Substitutions in a minibinder against a carboxymuconolactone decarboxylase-like protein

The target is a carboxymuconolactone decarboxylase-like domain-containing protein from Corynebacterium.

Target sequence: MTPRHVPKEIIEMFYPPMQFLRDNTDPDHAHLVCVRATAVNGCPVCTAIHRRNAREHGWSEDYILKVEQWTRHAREFSETEALVLELADALTELEDTPESLSEDLWERATEAFGEEYVRALIVGAVGVNSYNRLGIAFQQDPKKVLRVTEFDLVPAEER

Starting binder sequence: SRKELMEIYDKLELAALVAFWTGEADDPEDENDEFNERVGKALFEAFRNGDAAEMQRLYKEYGDNHHVAIHFMEFVRRQ

In silico complex, binder last:
């Protein structure tokens, strides 16, 4: 697989959604969205980046793997953490219907966090999904990620 | 001001992100990496202390160095 050139301007144009996520949500929730969506999409460079960022934030390797595979570990997450992960999944694995983000999930999430917070989680999910698609389309090399570890390079197994 | 601090923060975060994606991030030069880390730490301390003048001073001199931006973001994430 040969890496393809990505001009810096393309990377820059998708940054504002990530700023919005950072500025408007708890860092733990932002990492949940990024780590989970990336595992579902299977972007190797994005997996390495988000695992490294999560480790530097203080998450253990075991916890990162649980987040990536959260549906097998659902009882190990709080109700609010699970809502964030459900939102990440709904925005990542779109169904063939206008109601892919269900009314039930929308109402539970907005009850828990308020609409402004939920909008930030959704925008963040869209942003990380966009970067996942760039990493896949341009076949970016995870070994080029600064301070990457052997753990970061193991392919994600979200199921 | 907080606005001035966040403008520099955003530029540093974006520079670090771009460096990872373009493959420019890497191979820290042996001797320069310790210096770049010290500058990254100084930027983080200025940001944490709300010292916009010091953060601007450091950014003006070293902000074009993406290794400095990367170290800054590592200190931020290790909060």
């Amino acid at each position: 697989m040969t890496p393809r050139h990505v001009p810096k301007e393309i990377i820059e144009m998708f940054y504002p959604p990530m700023q919005f996520l950072r500025d408007n949500t708890d860092p733990d929730h932002a990492h949940l969205v990024c780590v989970r969506a990336t595992a579902v999409n299977g972007c190797p460079v994005c997996t390495a980046i988000h695992r490294r960022n999560a480790r530097e934030h203080g998450w253990s390797e075991d916890y990162i793997l649980k987040v990536e595979q959260w549906t097998r570990h659902a009882r190990e997450f709080s109700e609010t953490e699970a809502l964030v992960l459900e939102l990440a999944d709904a925005l990542t694995e779109l169904e063939d219907t206008p109601e892919s983000l269900s009314e039930d999930l929308w109402e539970r999430a907005t009850e828990a966090f308020g609409e402004e917070y939920v909008r930030a989680l959704i925008v963040g999910a869209v942003g990380v999904n966009s970067y996942n698609r760039l990493g896949i389309a341009f076949q970016q090399d995870p070994k080029k990620v600064l301070r990457v570890t052997e753990f970061d390079l193991v392919p994600a197994e979200e199921r | 001001s907080r606005k001035e601090l966040m403008e520099i923060y955003d530029k540093l975060e974006l520079a670090a992100l771009v460096a990872f994606w373009t493959g420019e991030a890497d191979d820290p030069e042996d001797e320069n990496d310790e210096f770049n880390e010290r500058v990254g730490k100084a930027l983080f301390e200025a940001f944490r202390n709300g010292d916009a003048a010091e953060m601007q001073r450091l950014y003006k001199e070293y902000g074009d160095n993406h290794h400095v931006a990367i170290h800054f973001m590592e200190f931020v994430r290790r909060q």

Every structure and effect described here comes from computational prediction, not from measurement.

Trial 1 evaluates V18Y with R78L. This binder is predicted to bind far more weakly than the baseline, which is the starting design. Binder V18, in helix 1, packs against target I11, while R78, in helix 4, only grazes target E56. The variant has no reliable pose. Tyrosine may be too bulky beside I11, but the two substitutions cannot be separated.

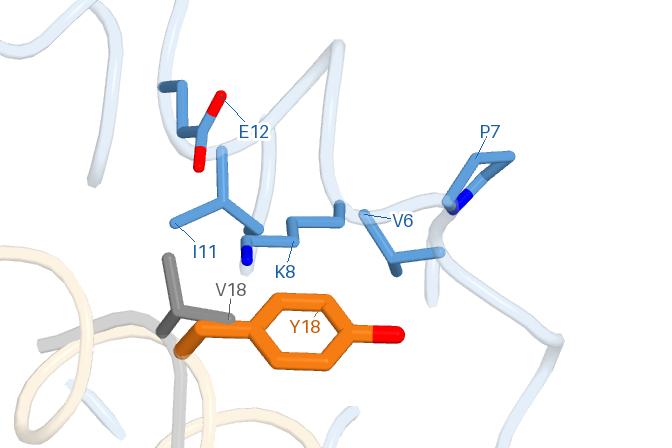
V18Y near target K8, I11 and E12, with the old side chain gray, the new one orange and target residues blue. Here and below, any dashes link polar atoms that lie close in one sampled model; some don't hold up in repeat predictions, and the text doesn't count them.

Trial 2 takes D10L with R77K, a variant that may well be a weaker binder than the baseline, by prediction. In helix 1, D10 hydrogen-bonds to target Q19 and forms a salt bridge with R22; leucine can do neither. In helix 4, R77 engages target N53 and E56. The binder adopts a different pose, with L10 brushing target R52 and N53, and K77 reaching the target's K144 backbone, L146 and R147.

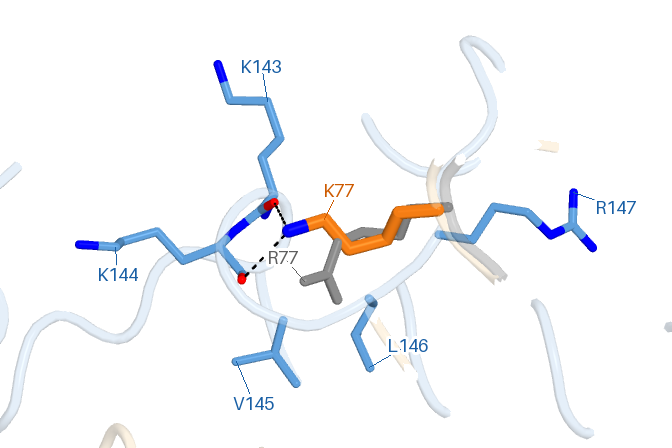
R77K near target K144, L146 and R147, with the old binder laid onto the new pose.

Should L14Y and E74R be made, as in trial 3, predicted recognition of the target deteriorates sharply. Binder L14 lies against target E12 and Y15, and binder E74 pairs with target R147, despite sitting close to the like-charged E56. No dependable pose emerges. Crowding at position 14 or repulsion between the new arginine and target R147 could be responsible.

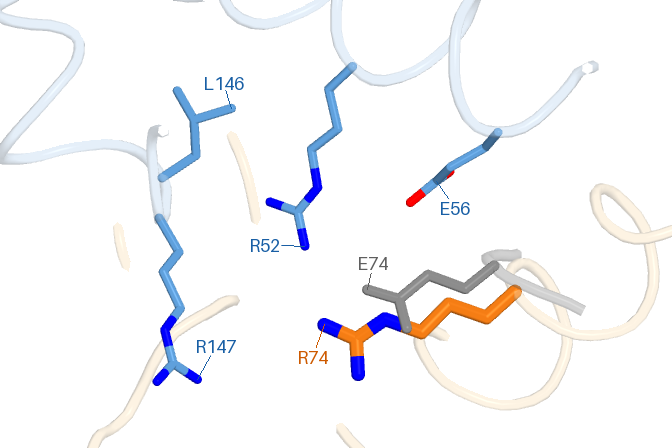
E74R near target R52, E56, L146 and R147.

Trial 4 evaluates E13Q with R77E. Predicted binding is much weaker than the baseline's. Binder E13, in helix 1, hydrogen-bonds to target Y15 and forms a salt bridge with R22, which neutral glutamine cannot replace. The pose shifts: Q13 bonds to target N53, and the charge-reversed E77 pairs with target R52 instead of E56. Binder Y9 also loses its packing on target R22, and binder E74 its packing on target R147.

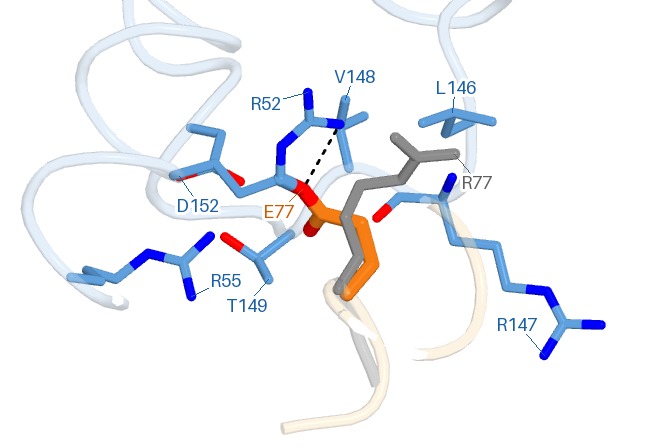
R77E near target R52, R55 and R147, with the old binder laid onto the new pose.

The L5A and E13Q variant of trial 5 is expected to bind far less tightly than the baseline, and its pose is uncertain. Binder L5 has no stable contact with the target, so suspicion falls on the loss of E13's charge opposite target R22. Shortening L5 could still disturb the binder's own helix packing.

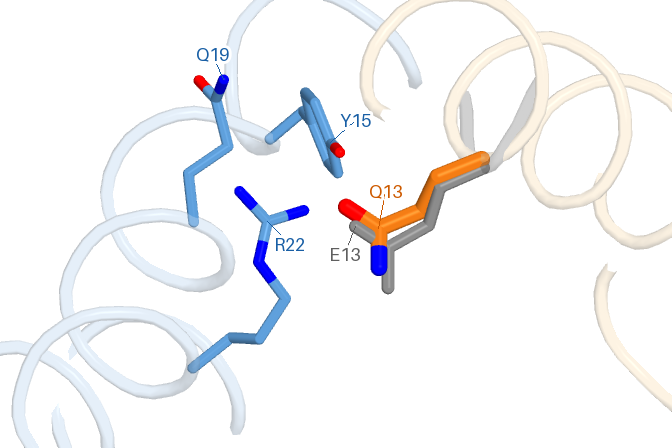
E13Q near target Y15, Q19 and R22, with the variant laid onto the earlier design's pose.

With R77I and R78Q in trial 6, predicted recognition deteriorates greatly. Both arginines sit at the end of binder helix 4, near target E56. Isoleucine can supply neither R77's salt bridge to that residue nor its hydrogen bond to target N53. The loss of these polar links may be why the variant finds no trustworthy pose.

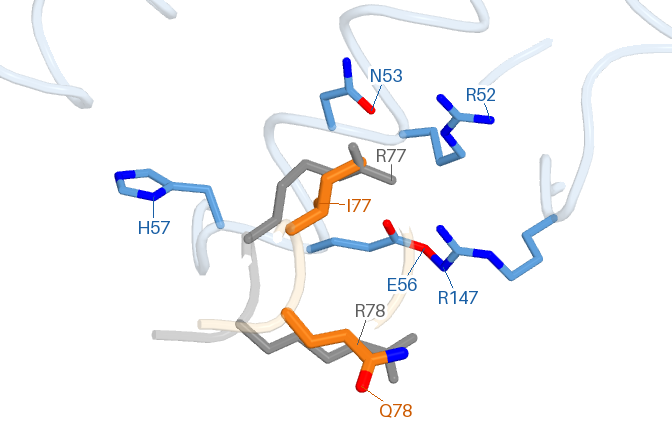
R77I and R78Q near target R52, N53 and E56.

Trial 7 evaluates A25I with D26A, in the loop after helix 1. This binder is predicted to bind more weakly than the baseline. A25 rests against target L146, whereas the larger I25 only skims target K144 and L146. Position 26 makes glancing contact both before and after. The added hydrophobic bulk apparently finds nothing to fill.

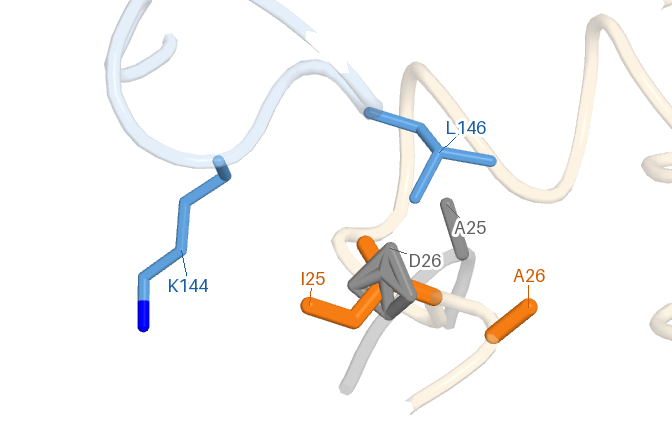
A25I and D26A near target K144 and L146.

In trial 8, the E74M and R78F variant is expected to hold the target far less tightly than the baseline. Methionine removes binder E74's salt bridge with target R147, and phenylalanine replaces the arginine near target E56. No pose is reliably predicted. Two nonpolar side chains are plausibly a poor match for this charged patch.

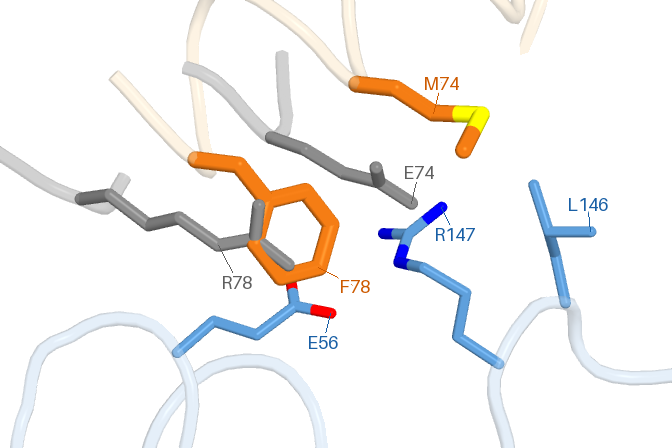
E74M and R78F near target E56, L146 and R147.

Making E13K and P28F in trial 9 causes a steep fall in predicted recognition, with no settled pose. Lysine puts a positive charge where binder E13 pairs with target R22, so repulsion is a likely contributor. Binder P28 scarcely reaches target L146, although replacing a proline could also reshape its loop.

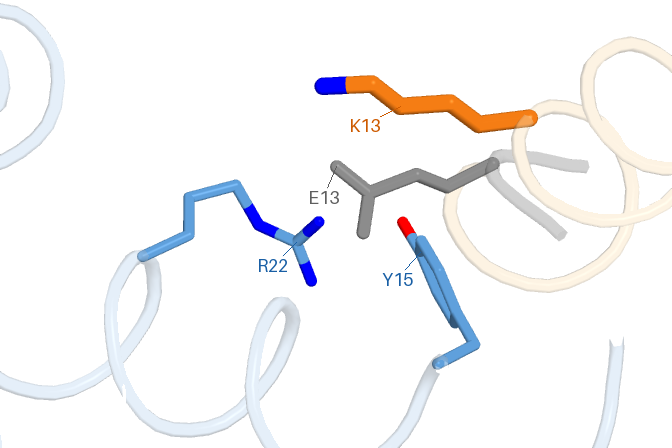
E13K near target Y15 and R22.

Trial 10 evaluates I70V with R78Y, both in helix 4. Binding is predicted to be weaker than the baseline's. I70 packs against target L146, and the shorter valine makes no lasting contact. Y78 lies more fully against target E56 than the arginine does, but that gain does not appear to compensate.

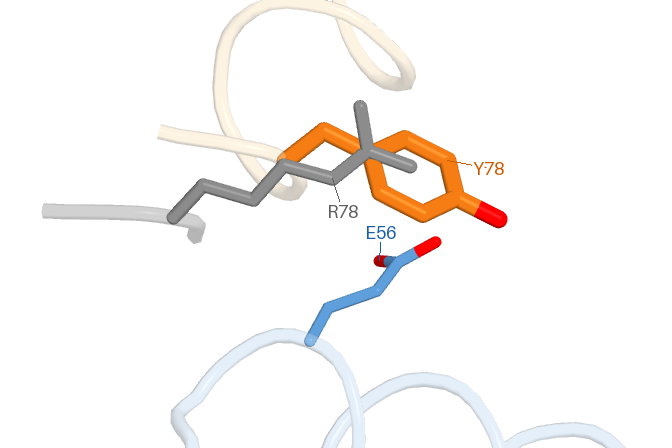
R78Y beside target E56.

The D10S and L17I variant of trial 11 may well bind more tightly than the baseline, according to the prediction. S10 gives up the salt bridge to target R22 but hydrogen-bonds to both Q19 and R22, and adds packing and a backbone hydrogen bond with target Y15. Along the same helix, position 17 moves from target I11 to Y15. A closer fit around that tyrosine may explain the gain, though neither substitution is isolated. Elsewhere, binder E74 gains a salt bridge to target R52, while I70, H71 and E74 lose contacts with the target's L146 and R147 loop. Both substitutions join the baseline.

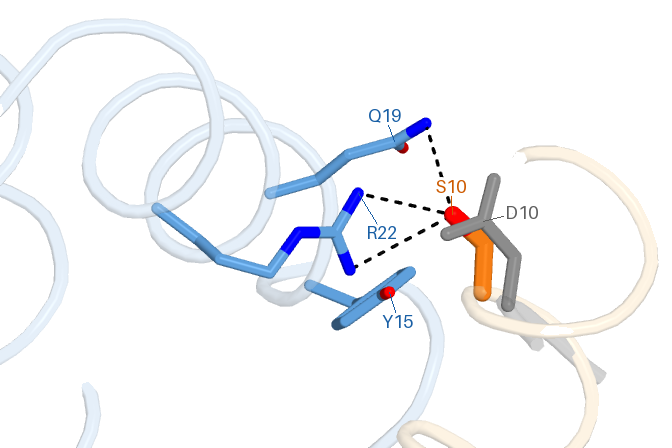
D10S near target Y15, Q19 and R22.

Should S10D and E13H be made, as in trial 12, predicted recognition deteriorates markedly. D10 restores its salt bridge with target R22 and contacts Y15 and Q19, but lacks the backbone hydrogen bond. H13 keeps a hydrogen bond and packing with target Y15 but loses R22. An acid at binder position 10 seemingly cannot stand in for the one at 13, even with added contacts from binder V18, F20 and E74.

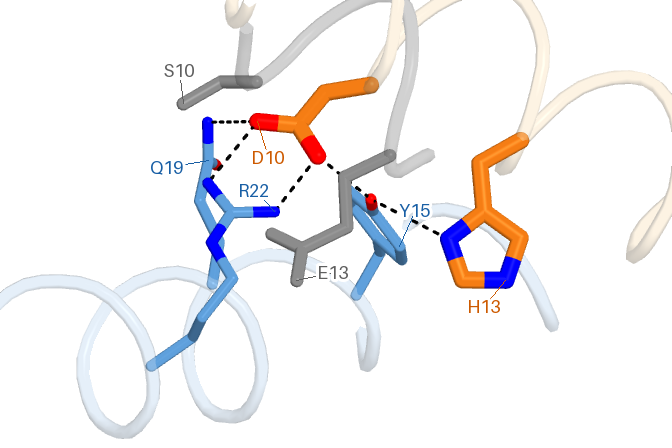
S10D and E13H near target Y15, Q19 and R22.

Trial 13 evaluates W21Y with D27E. This binder is predicted to bind far more strongly than the baseline. W21, late in helix 1, occupies a largely hydrophobic pocket of target I11, V45, C46, I49, Y131, L134, G135 and Q140. Tyrosine keeps all but L134 and Q140. In the binder loop, the longer E27 packs against target R147, where D27 has no steady partner.

Binder I17 now also reaches target Y131, V18 meets target I11, and F20 trades target R52 for V145. The smaller ring may let helix 1 seat better, but E27 could share the credit. Both substitutions are carried into the baseline.

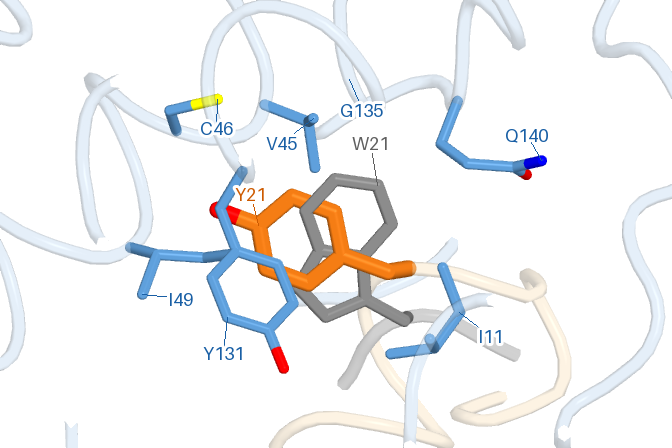
W21Y among target I11, V45, C46, I49, Y131, G135 and Q140.

In trial 14, the Y9R and Y21W variant is expected to bind much less tightly than the baseline. Binder Y9 packs against target R22, where an arginine would face its own charge. The pose changes, and R9 pairs with target E150, close to R55. W21 stays in the pocket but exchanges target C46 and Y131 for V6 and L134. Since earlier baselines accommodate tryptophan, R9 may be what drives the move.

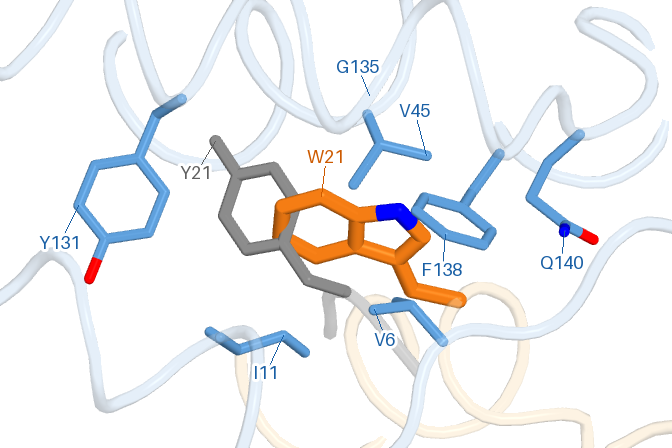
Y21W near target V6, I11, V45, Y131 and G135.

With E13Q and V18F in trial 15, predicted recognition drops sharply and the binder again sits differently. Q13 leaves target Y15 and R22 for N53, as in trial 4. V18 fits against target K8 and I11, while F18 lies on I11 and E12. The result echoes earlier trials that remove the acid at 13 or put a ring at 18, without separating the two.

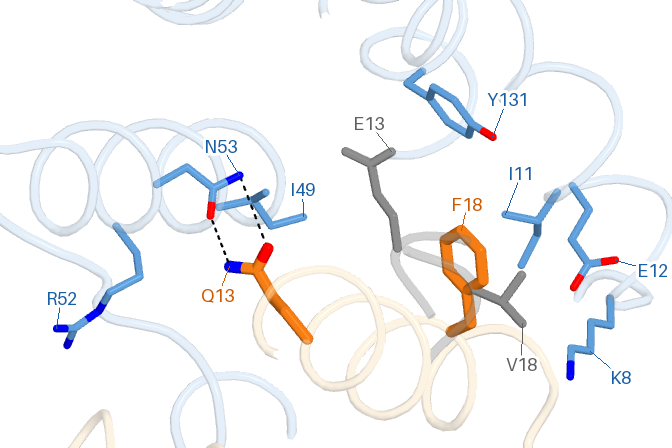
V18F and E13Q near target K8, I11, E12 and N53.

Trial 16 evaluates F20V with I70L. Predicted binding is far weaker than the baseline's. Binder F20, in helix 1, spans target I49, V145 and L146, and valine falls short of L146. Position 70 loses only a faint touch on target R52. Binder Y21 also loses target C46 and G135, and binder D33 its salt bridge to target R147, suggesting that the F20 ring helps seat its neighbors.

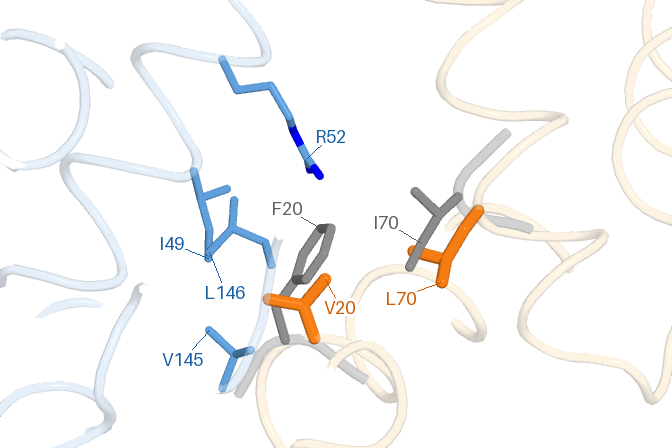
F20V and I70L near target I49, R52, V145 and L146.

The Y21D and A25V variant of trial 17 is expected to bind far less tightly than the baseline, and it has no credible pose. Aspartate replaces the pocket-filling ring with a short, charged group that would be costly to bury among target I11, V45 and I49. This is the likelier cause, though valine may also crowd the spot where binder A25 meets target V145.

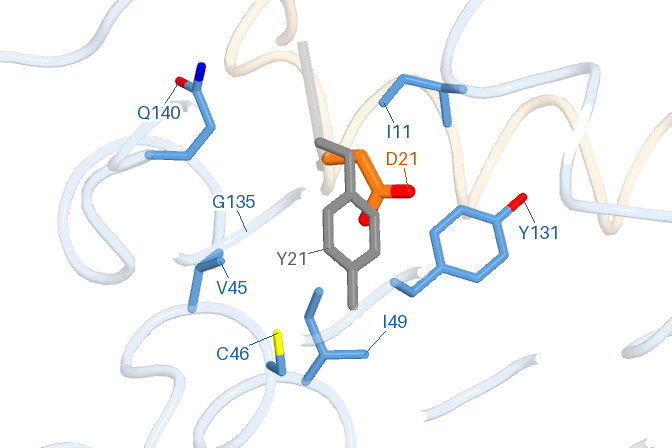
Y21D near target I11, V45, I49 and Y131, with the variant laid onto the earlier design's pose.

Making T22W and R78N in trial 18 greatly reduces predicted recognition and leaves the pose unresolved. Binder T22, at the end of helix 1, tucks against target V6 and K8, where tryptophan may not fit. In this baseline R78 packs against target E56, and asparagine is both shorter and uncharged.

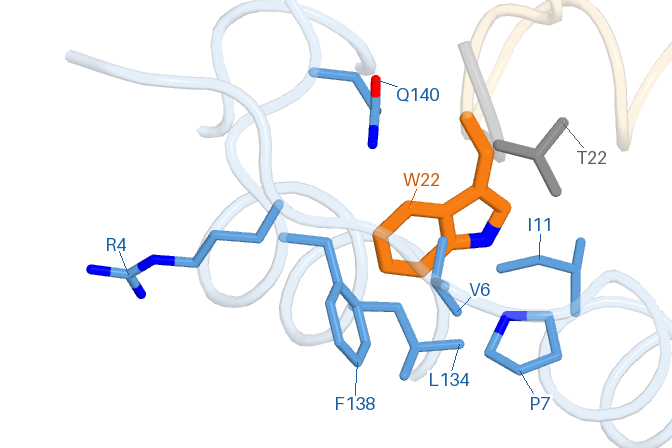
T22W near target V6, P7 and I11, with the variant laid onto the earlier design's pose.

Trial 19 evaluates I17V with F20L. This binder is predicted to bind much more weakly than the baseline. V17 keeps target Y131 but loses Y15, and L20, like V20 before it, keeps target I49 and V145 but misses L146. Binder S10 also loses its contacts with target Y15 and its hydrogen bond to R22. Trimming these side chains appears to loosen helix 1 well beyond the substituted positions.

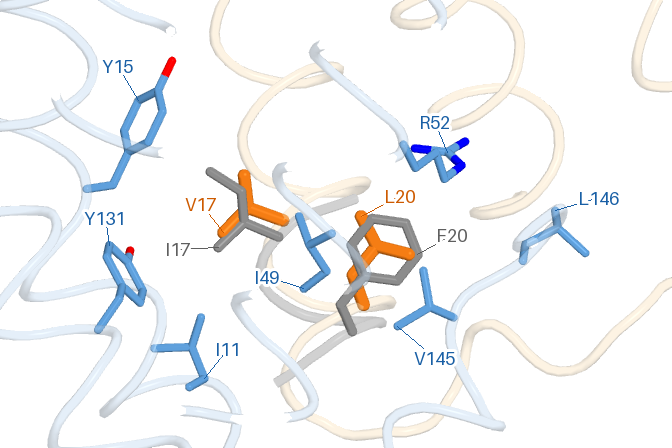
F20L and I17V near target Y15, I49, Y131, V145 and L146.

The best design overall is that of trial 13, carrying D10S, L17I, W21Y and D27E. It has a confidently modelled interface and is predicted to bind far more strongly than the starting design.

Final binder sequence: SRKELMEIYSKLELAAIVAFYTGEADEPEDENDEFNERVGKALFEAFRNGDAAEMQRLYKEYGDNHHVAIHFMEFVRRQ

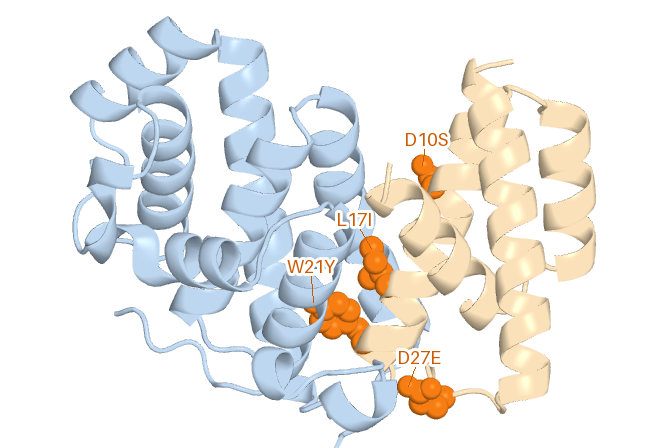
The final complex, with the target pale blue, the binder pale orange and side chains that differ from the start as orange spheres.

The predictions favor a binder whose helix 1 carries most of the interface, although paired substitutions make each individual preference an inference. Position 21 suits an aromatic ring in the pocket of target I11, V45, C46, I49, Y131 and G135, with tyrosine in the best design. Position 20 suits phenylalanine, large enough to reach target L146, and position 17 suits isoleucine against target Y15 and Y131. Around target Y15, Q19 and R22, the favored binder residues are tyrosine at 9, a small hydrogen-bonding serine at 10 and glutamate at 13.

At the edges, the predictions favor binder acids E27 and D33 near target R147, a retained E74, and binder arginines 77 and 78 near target E56. They argue against removing the charge at 13, burying a charge at 21, shrinking 17 or 20, enlarging 14, 18, 22 or 25, and replacing the charged end of helix 4 with nonpolar side chains.